# Substitutions in a minibinder against a probable inosine/xanthosine triphosphatase

The target was a bacterial protein annotated as a probable inosine/xanthosine triphosphatase. Its site combined loops, a short stretch of strand and charged helical residues, and faced a helical minibinder of 70 residues.

Target sequence: MSEDSVRVAVGSANPNKLDAVKRAFQSFNGFNNLSFVSVASPSGVSDQPVGYEETLSGADNRAQGAYGGSGYGVGLESGLVPVAGTETGYMNLTACVIYDGQRFHRGVGPAFELPGEVCRMVVDGGCELDEAVHRAGLSDSRRIGYAEGIIGLLSNGAVTRADYMVPAVTMALVALAASAKGEAHA

Starting binder sequence: MELTEKDKAAIDEWLKANGYDDWSVLEDYIENGTGVSEADADELLDLSQALGYSSYEEFLELVKNYIRSQ

The two are predicted to dock like this:
Amino acid sequence: MSEDSVRVAVGSANPNKLDAVKRAFQSFNGFNNLSFVSVASPSGVSDQPVGYEETLSGADNRAQGAYGGSGYGVGLESGLVPVAGTETGYMNLTACVIYDGQRFHRGVGPAFELPGEVCRMVVDGGCELDEAVHRAGLSDSRRIGYAEGIIGLLSNGAVTRADYMVPAVTMALVALAASAKGEAHA
Amino acid sequence: MELTEKDKAAIDEWLKANGYDDWSVLEDYIENGTGVSEADADELLDLSQALGYSSYEEFLELVKNYIRSQ
């Protein structure tokens, strides 16, 4: 890490979350000389959040816990959120929070519906996602990871986990940029 | 730069403690982000720091290189 670099600390040990943050920040205009680091930063919420509030709280906690006094702390948290009119009543999405030491800037990524059997096991049955996916016959591995990991399985590799998470980070960056532009017209 | 014998022994203990059969789970995890729980991955990050690595990404790259050299 160079002495002049801007530190971007990702509040997760998951290398796919680090990759998604790197890709989003590096593609977004206005950042120079970035350095990225993973920081263990617990979400403080369920391993499978349900609802916008729990999901965003997890991302907030990770972002804040990762922040090291300069640059940015970034939190990514996936969760099942209520969506009326869907087969299951829920969709999976990823929330991203960027903390700059003063304000939280938030975005959410694209959403998709889990298979109905998997969703019912997780939401109604208290089943861990990995176990639910295994019981449904969608994976031989008990350890699919998080709901965003299932997108690779469901899409037959067309959408990677990082591809799925990058838009969430980008939307949080849009919020950051909008905050800077809007402050003069309060 | 390579993993030391101390590093390898610590990783072996982490695998055993968390019920993993061998190092292959780490290759899958590093490449795909699957196969390791969030809590176990946080322990691994903490382990890398305890072993003296200032960059978790560098640590994971060394782990991957070791696995592929076997």

Initially, binder L45 lay against target A13, S38, V39 and A40, while binder Y29 met target A13, N14 and P15. Binder E38 and E57 formed salt bridges with target R62 and K22, respectively.

All structures were modelled, so every binding effect is a prediction rather than a measurement. Each design was built from, and compared with, the best so far, termed the template. Residues belong to the binder unless labelled as the target's.

## V36→A + A41→L + Y56→L

With V36→A + A41→L + Y56→L, the predicted verdict was impaired binding. The variant could not be placed reliably. In the template, Y56 in helix 4 rested on target A13, A41 in helix 3 grazed it, and loop residue V36 had no lasting contact. Losing the ring or crowding position 41 may have been responsible.

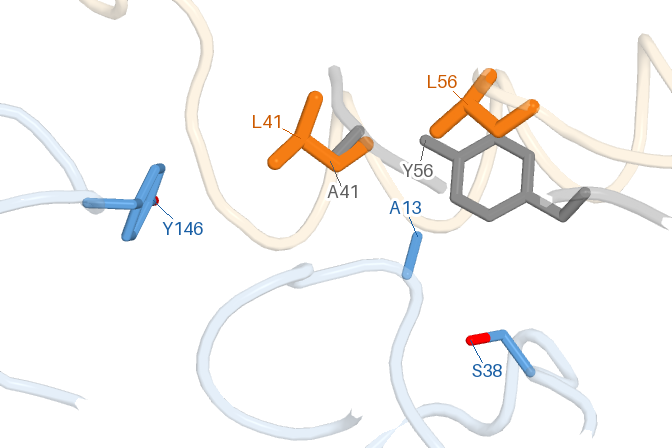
Y56→L and A41→L near target A13, S38 and Y146, with old side chains gray, new ones orange and target residues blue. Each close-up shows one of several predicted models, with close polar atoms joined by dashes; the description keeps to bonds found in a majority of the models.

## I30→K + L45→R + E57→D

In the models, I30→K + L45→R + E57→D bound far less favorably than the template. No dependable arrangement emerged. I30 in helix 2 had skimmed target P15, and L45 in helix 3 had covered the uncharged patch around target V39, so positive charges were plausibly unwelcome. Shortening E57 in helix 4 may also have broken its pairing with target K22.

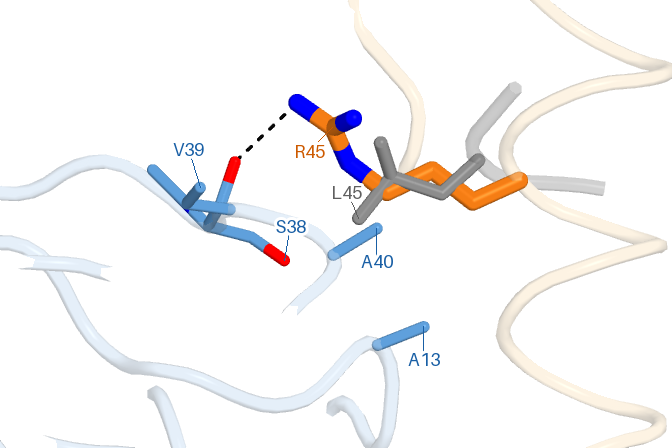
L45→R beside target A13, S38, V39 and A40.

## E38→L + L45→K

The expectation from modelling was that E38→L + L45→K greatly weakened binding. The bound geometry was uncertain, but leucine could not replace the salt bridge from E38 in helix 3 to target R62. Lysine meanwhile brought a charge, probably costly to bury, where L45 had packed.

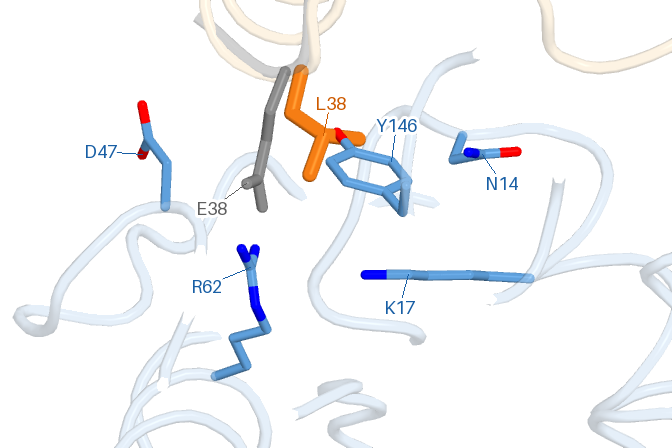
E38→L laid onto the earlier design's pose, with target N14, K17, D47, R62 and Y146.

## Y20→Q

When Y20→Q was introduced, predicted binding held about steady, and the template was kept. Neither side chain at this loop position engaged the target persistently. Contacts gained elsewhere, including a hydrogen bond from the G35 backbone to target D130, brought no evident benefit.

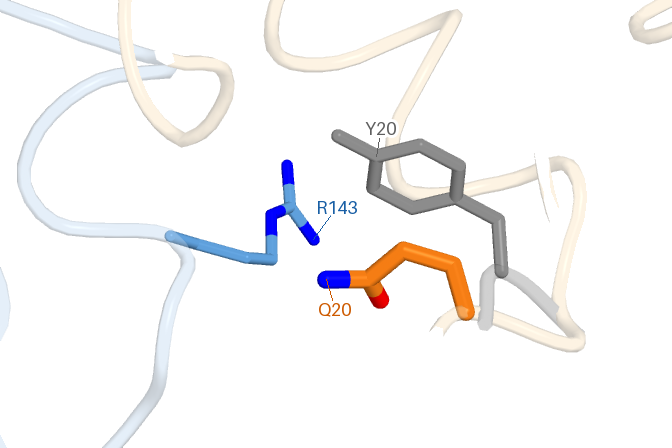
Y20→Q shown with target R143.

## T34→E + A41→W

For T34→E + A41→W, the computed verdict was severe impairment. No convincing complex was obtained. Loop residue T34 had leaned on target I144, a poor partner for a carboxylate, and tryptophan may have been too bulky for the space between position 41 and target A13.

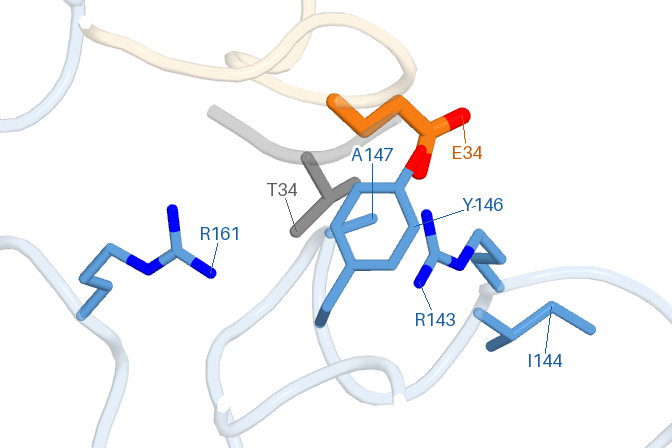
T34→E among target R143, I144, Y146, A147 and R161.

## N32→Y

The N32→Y variant was modelled as binding more favorably and became the template. In helix 2, asparagine had only brushed target N16 and R161, whereas tyrosine settled against target A147 and E148. The gain belonged to this substitution alone, probably because the broad ring covered loop surface beyond the amide's reach.

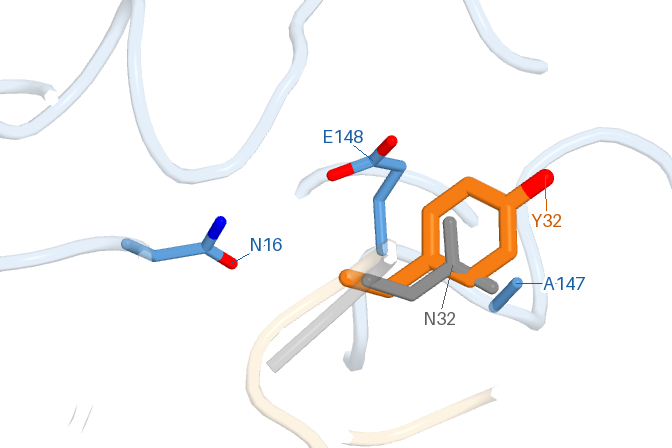
N32→Y with target N16, A147 and E148.

## Y29→F + E38→D

Y29→F + E38→D was expected to strengthen binding greatly, and both substitutions were carried forward. F29 in helix 2 stayed against target N14 and P15 but gave up tyrosine's hydrogen bonding to the backbone of target A13 and N14. D38 retained the template's salt bridges to target K17 and R62 and packed against the latter, although it lost a hydrogen bond to target S12 and approached the like-charged target E77.

Elsewhere, D28 and Y32 engaged target Y146, and the G35 backbone bonded to target D130. Removing a hydroxyl that was costly to bury may have helped, but neither substitution was tested alone.

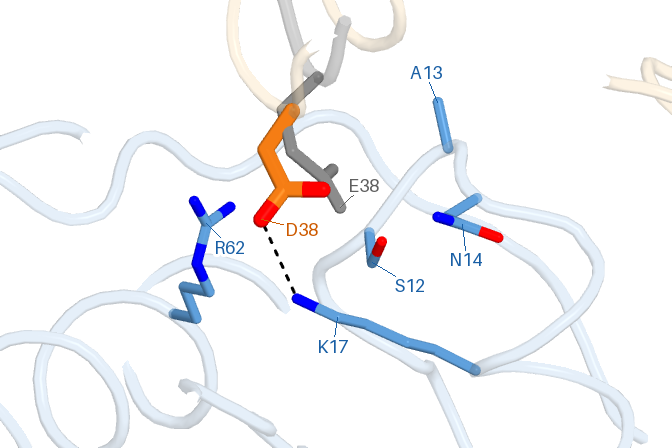
E38→D with target S12, A13, N14, K17 and R62.

## Y32→Q + A39→H

When Y32→Q + A39→H was introduced, predicted binding declined. The ring's packing against target Y146 and A147 gave way to hydrogen bonds from the Q32 backbone to target N16 and R161, while H39 in helix 3 found no stable partner. This was consistent with a preference for aromatic packing at position 32.

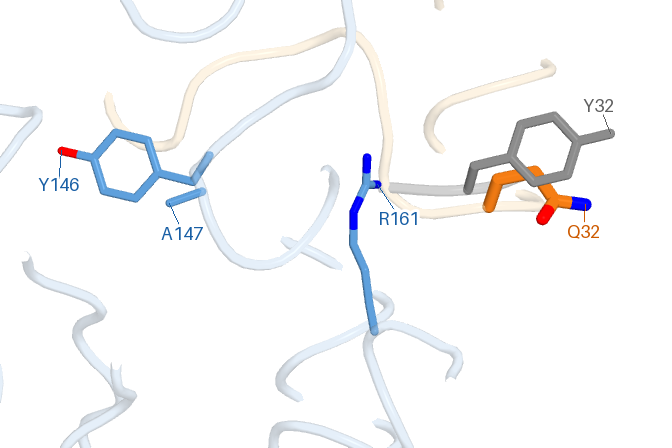
Y32→Q near target Y146, A147 and R161.

## E13→A + D42→N + S55→D

The predicted verdict on E13→A + D42→N + S55→D was essentially no change, so the template stood. Positions 13, in helix 1, and 55, in a loop, made no sustained contact before or after. In helix 3, N42 remained against target A40 but lacked aspartate's salt bridge to target R62, suggesting that this bridge was dispensable or offset by new packing from Y56 and L60.

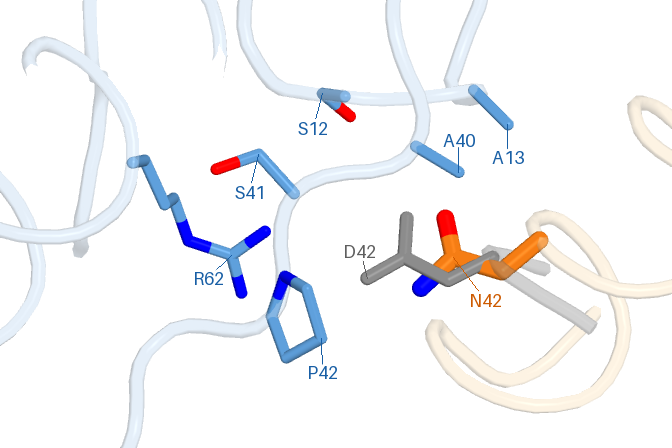
D42→N near target A13, A40 and R62.

## A41→T + L45→M + E57→D

In the modelled complex, A41→T + L45→M + E57→D bound far less favorably than the template. T41 and M45 touched the same target residues as their predecessors, while the shorter D57 lost contact with target L18. These modest differences did not explain so large a decline.

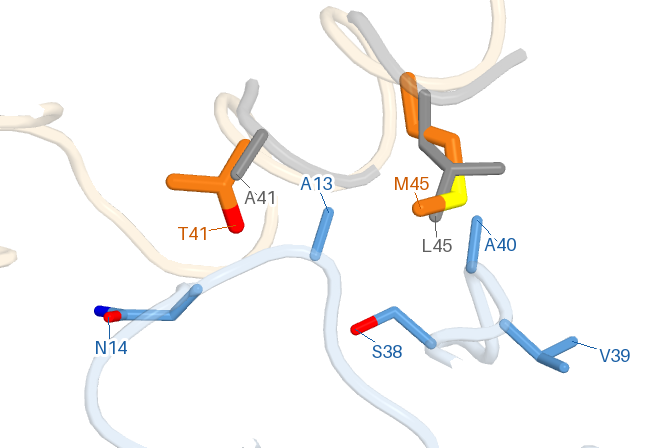
L45→M and A41→T with target A13, N14, S38, V39 and A40.

## D28→M + G35→N + D42→I

The prediction was that D28→M + G35→N + D42→I weakened binding. Position 28 in helix 2 lost its hydrogen bond to target Y146, and loop position 35 lost its backbone bond to target D130. I42 lay against target A40 and P42 without bridging to target R62, and D38 parted from target K17. The added nonpolar contact apparently failed to repay these combined polar losses.

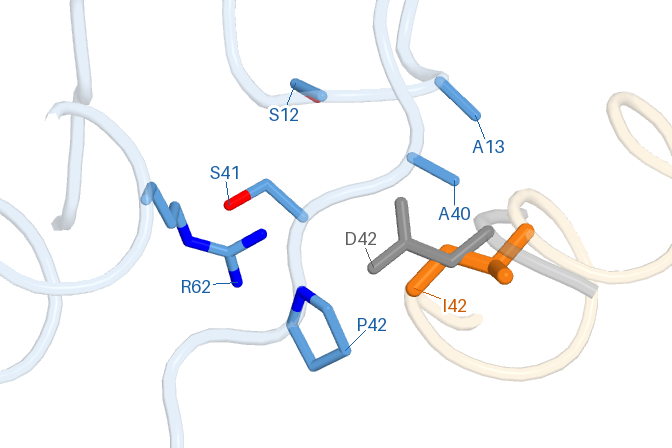
D42→I near target A40, P42 and R62.

## D46→L

On introducing D46→L, computed binding stayed roughly level, and the substitution was not adopted. Leucine in helix 3 rested on target A40, which aspartate had scarcely reached. Elsewhere, contacts shifted from target Y146 and D130 toward target A147, E148 and R161, so gains and losses may have cancelled.

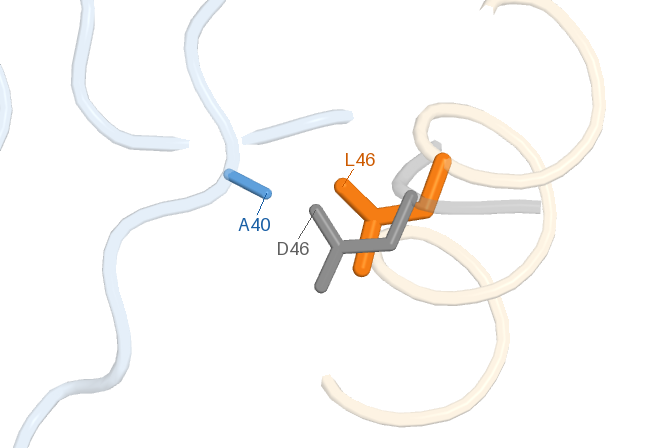
D46→L beside target A40.

## F29→Y + Y32→F + L45→R

With F29→Y + Y32→F + L45→R, the modelled verdict was a large impairment. Y29 regained a hydrogen bond to the backbone of target N14, while F32 bonded through its backbone to target R161 but left target Y146 and A147. R45 hydrogen-bonded to target S38 and lost its packing against target A13. The result echoed earlier designs with a charge at position 45, although none isolated that change.

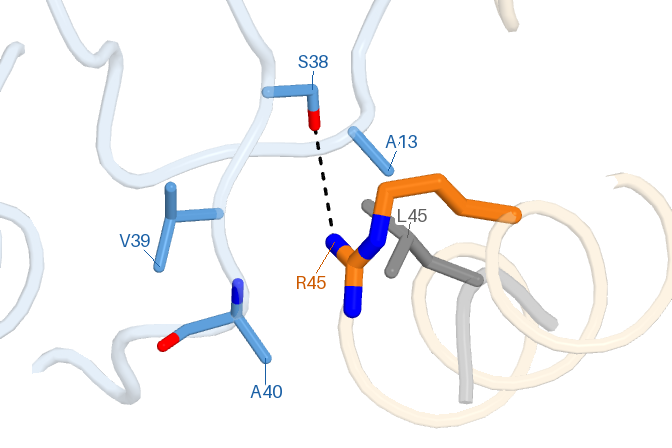
L45→R with target A13, S38, V39 and A40.

## L45→H

The L45→H variant was computed to bind less favorably than the template. Histidine still touched target A13 and A40 and bonded to the backbone of target S38, but no longer packed against target S38 or V39. This single substitution suggested that a hydrogen bond could not replace leucine's nonpolar fit along the strand.

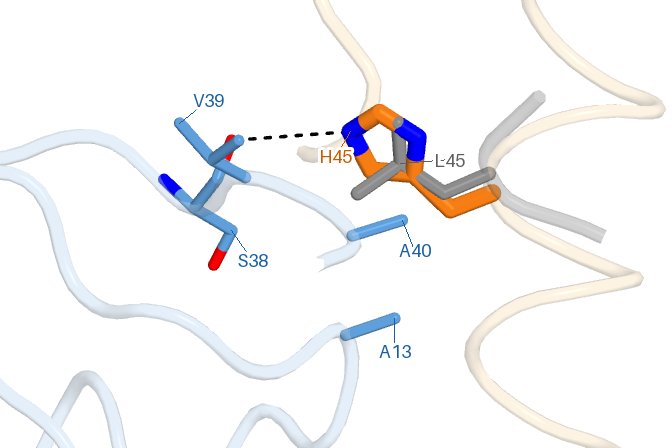
L45→H beside target A13, S38, V39 and A40.

## D38→E + D42→N + D46→L

D38→E + D42→N + D46→L was predicted to strengthen binding, and all three were retained. The longer E38 recovered its hydrogen bond to target S12, kept the salt bridges to target K17 and R62, and no longer sat close to target E77. N42 exchanged its bridge to target R62 for a hydrogen bond to the backbone of target A13, and L46 covered target A40.

Earlier designs containing N42 or L46 had been about neutral. Relief of charge repulsion, or cooperation along helix 3, could therefore have accounted for the gain.

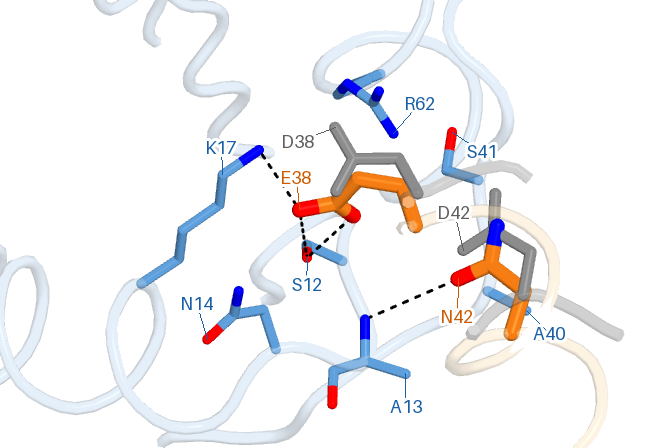
D38→E and D42→N with target S12, A13, K17, A40 and R62.

## Y29→F + N32→Y + D42→N + D46→L in combination

This last template was the best overall, with predicted binding far better than that of the start. Position 38 had returned to glutamate, leaving Y29→F + N32→Y + D42→N + D46→L.

Final binder sequence: MELTEKDKAAIDEWLKANGYDDWSVLEDFIEYGTGVSEADANELLLLSQALGYSSYEEFLELVKNYIRSQ

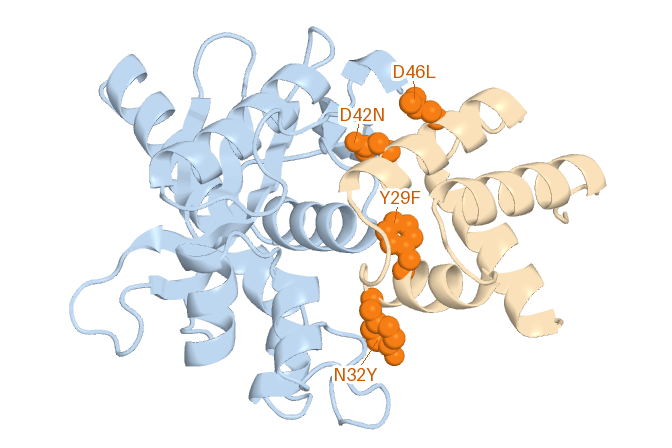
The final complex, with the target pale blue, the binder pale orange and side chains that differ from the start as orange spheres.

The predictions favored leucine at position 45, against target A13 and the neighboring strand, and tyrosine at 32, against target A147 and E148. Single substitutions supported both preferences. Combined substitutions pointed to phenylalanine at 29 against target N14 and P15, and to an acid at 38 facing target K17 and R62, best as glutamate accompanied by N42 and L46.

Less directly, the predictions favored keeping threonine at 34, a small alanine at 41, tyrosine at 56 beside target A13, and a glutamate at 57 long enough to reach target L18 and K22. They argued most consistently against replacing L45, particularly with charged or polar side chains. Designs that enlarged A41, shortened E57 or removed the acid at 38 also fared poorly, though each carried other substitutions.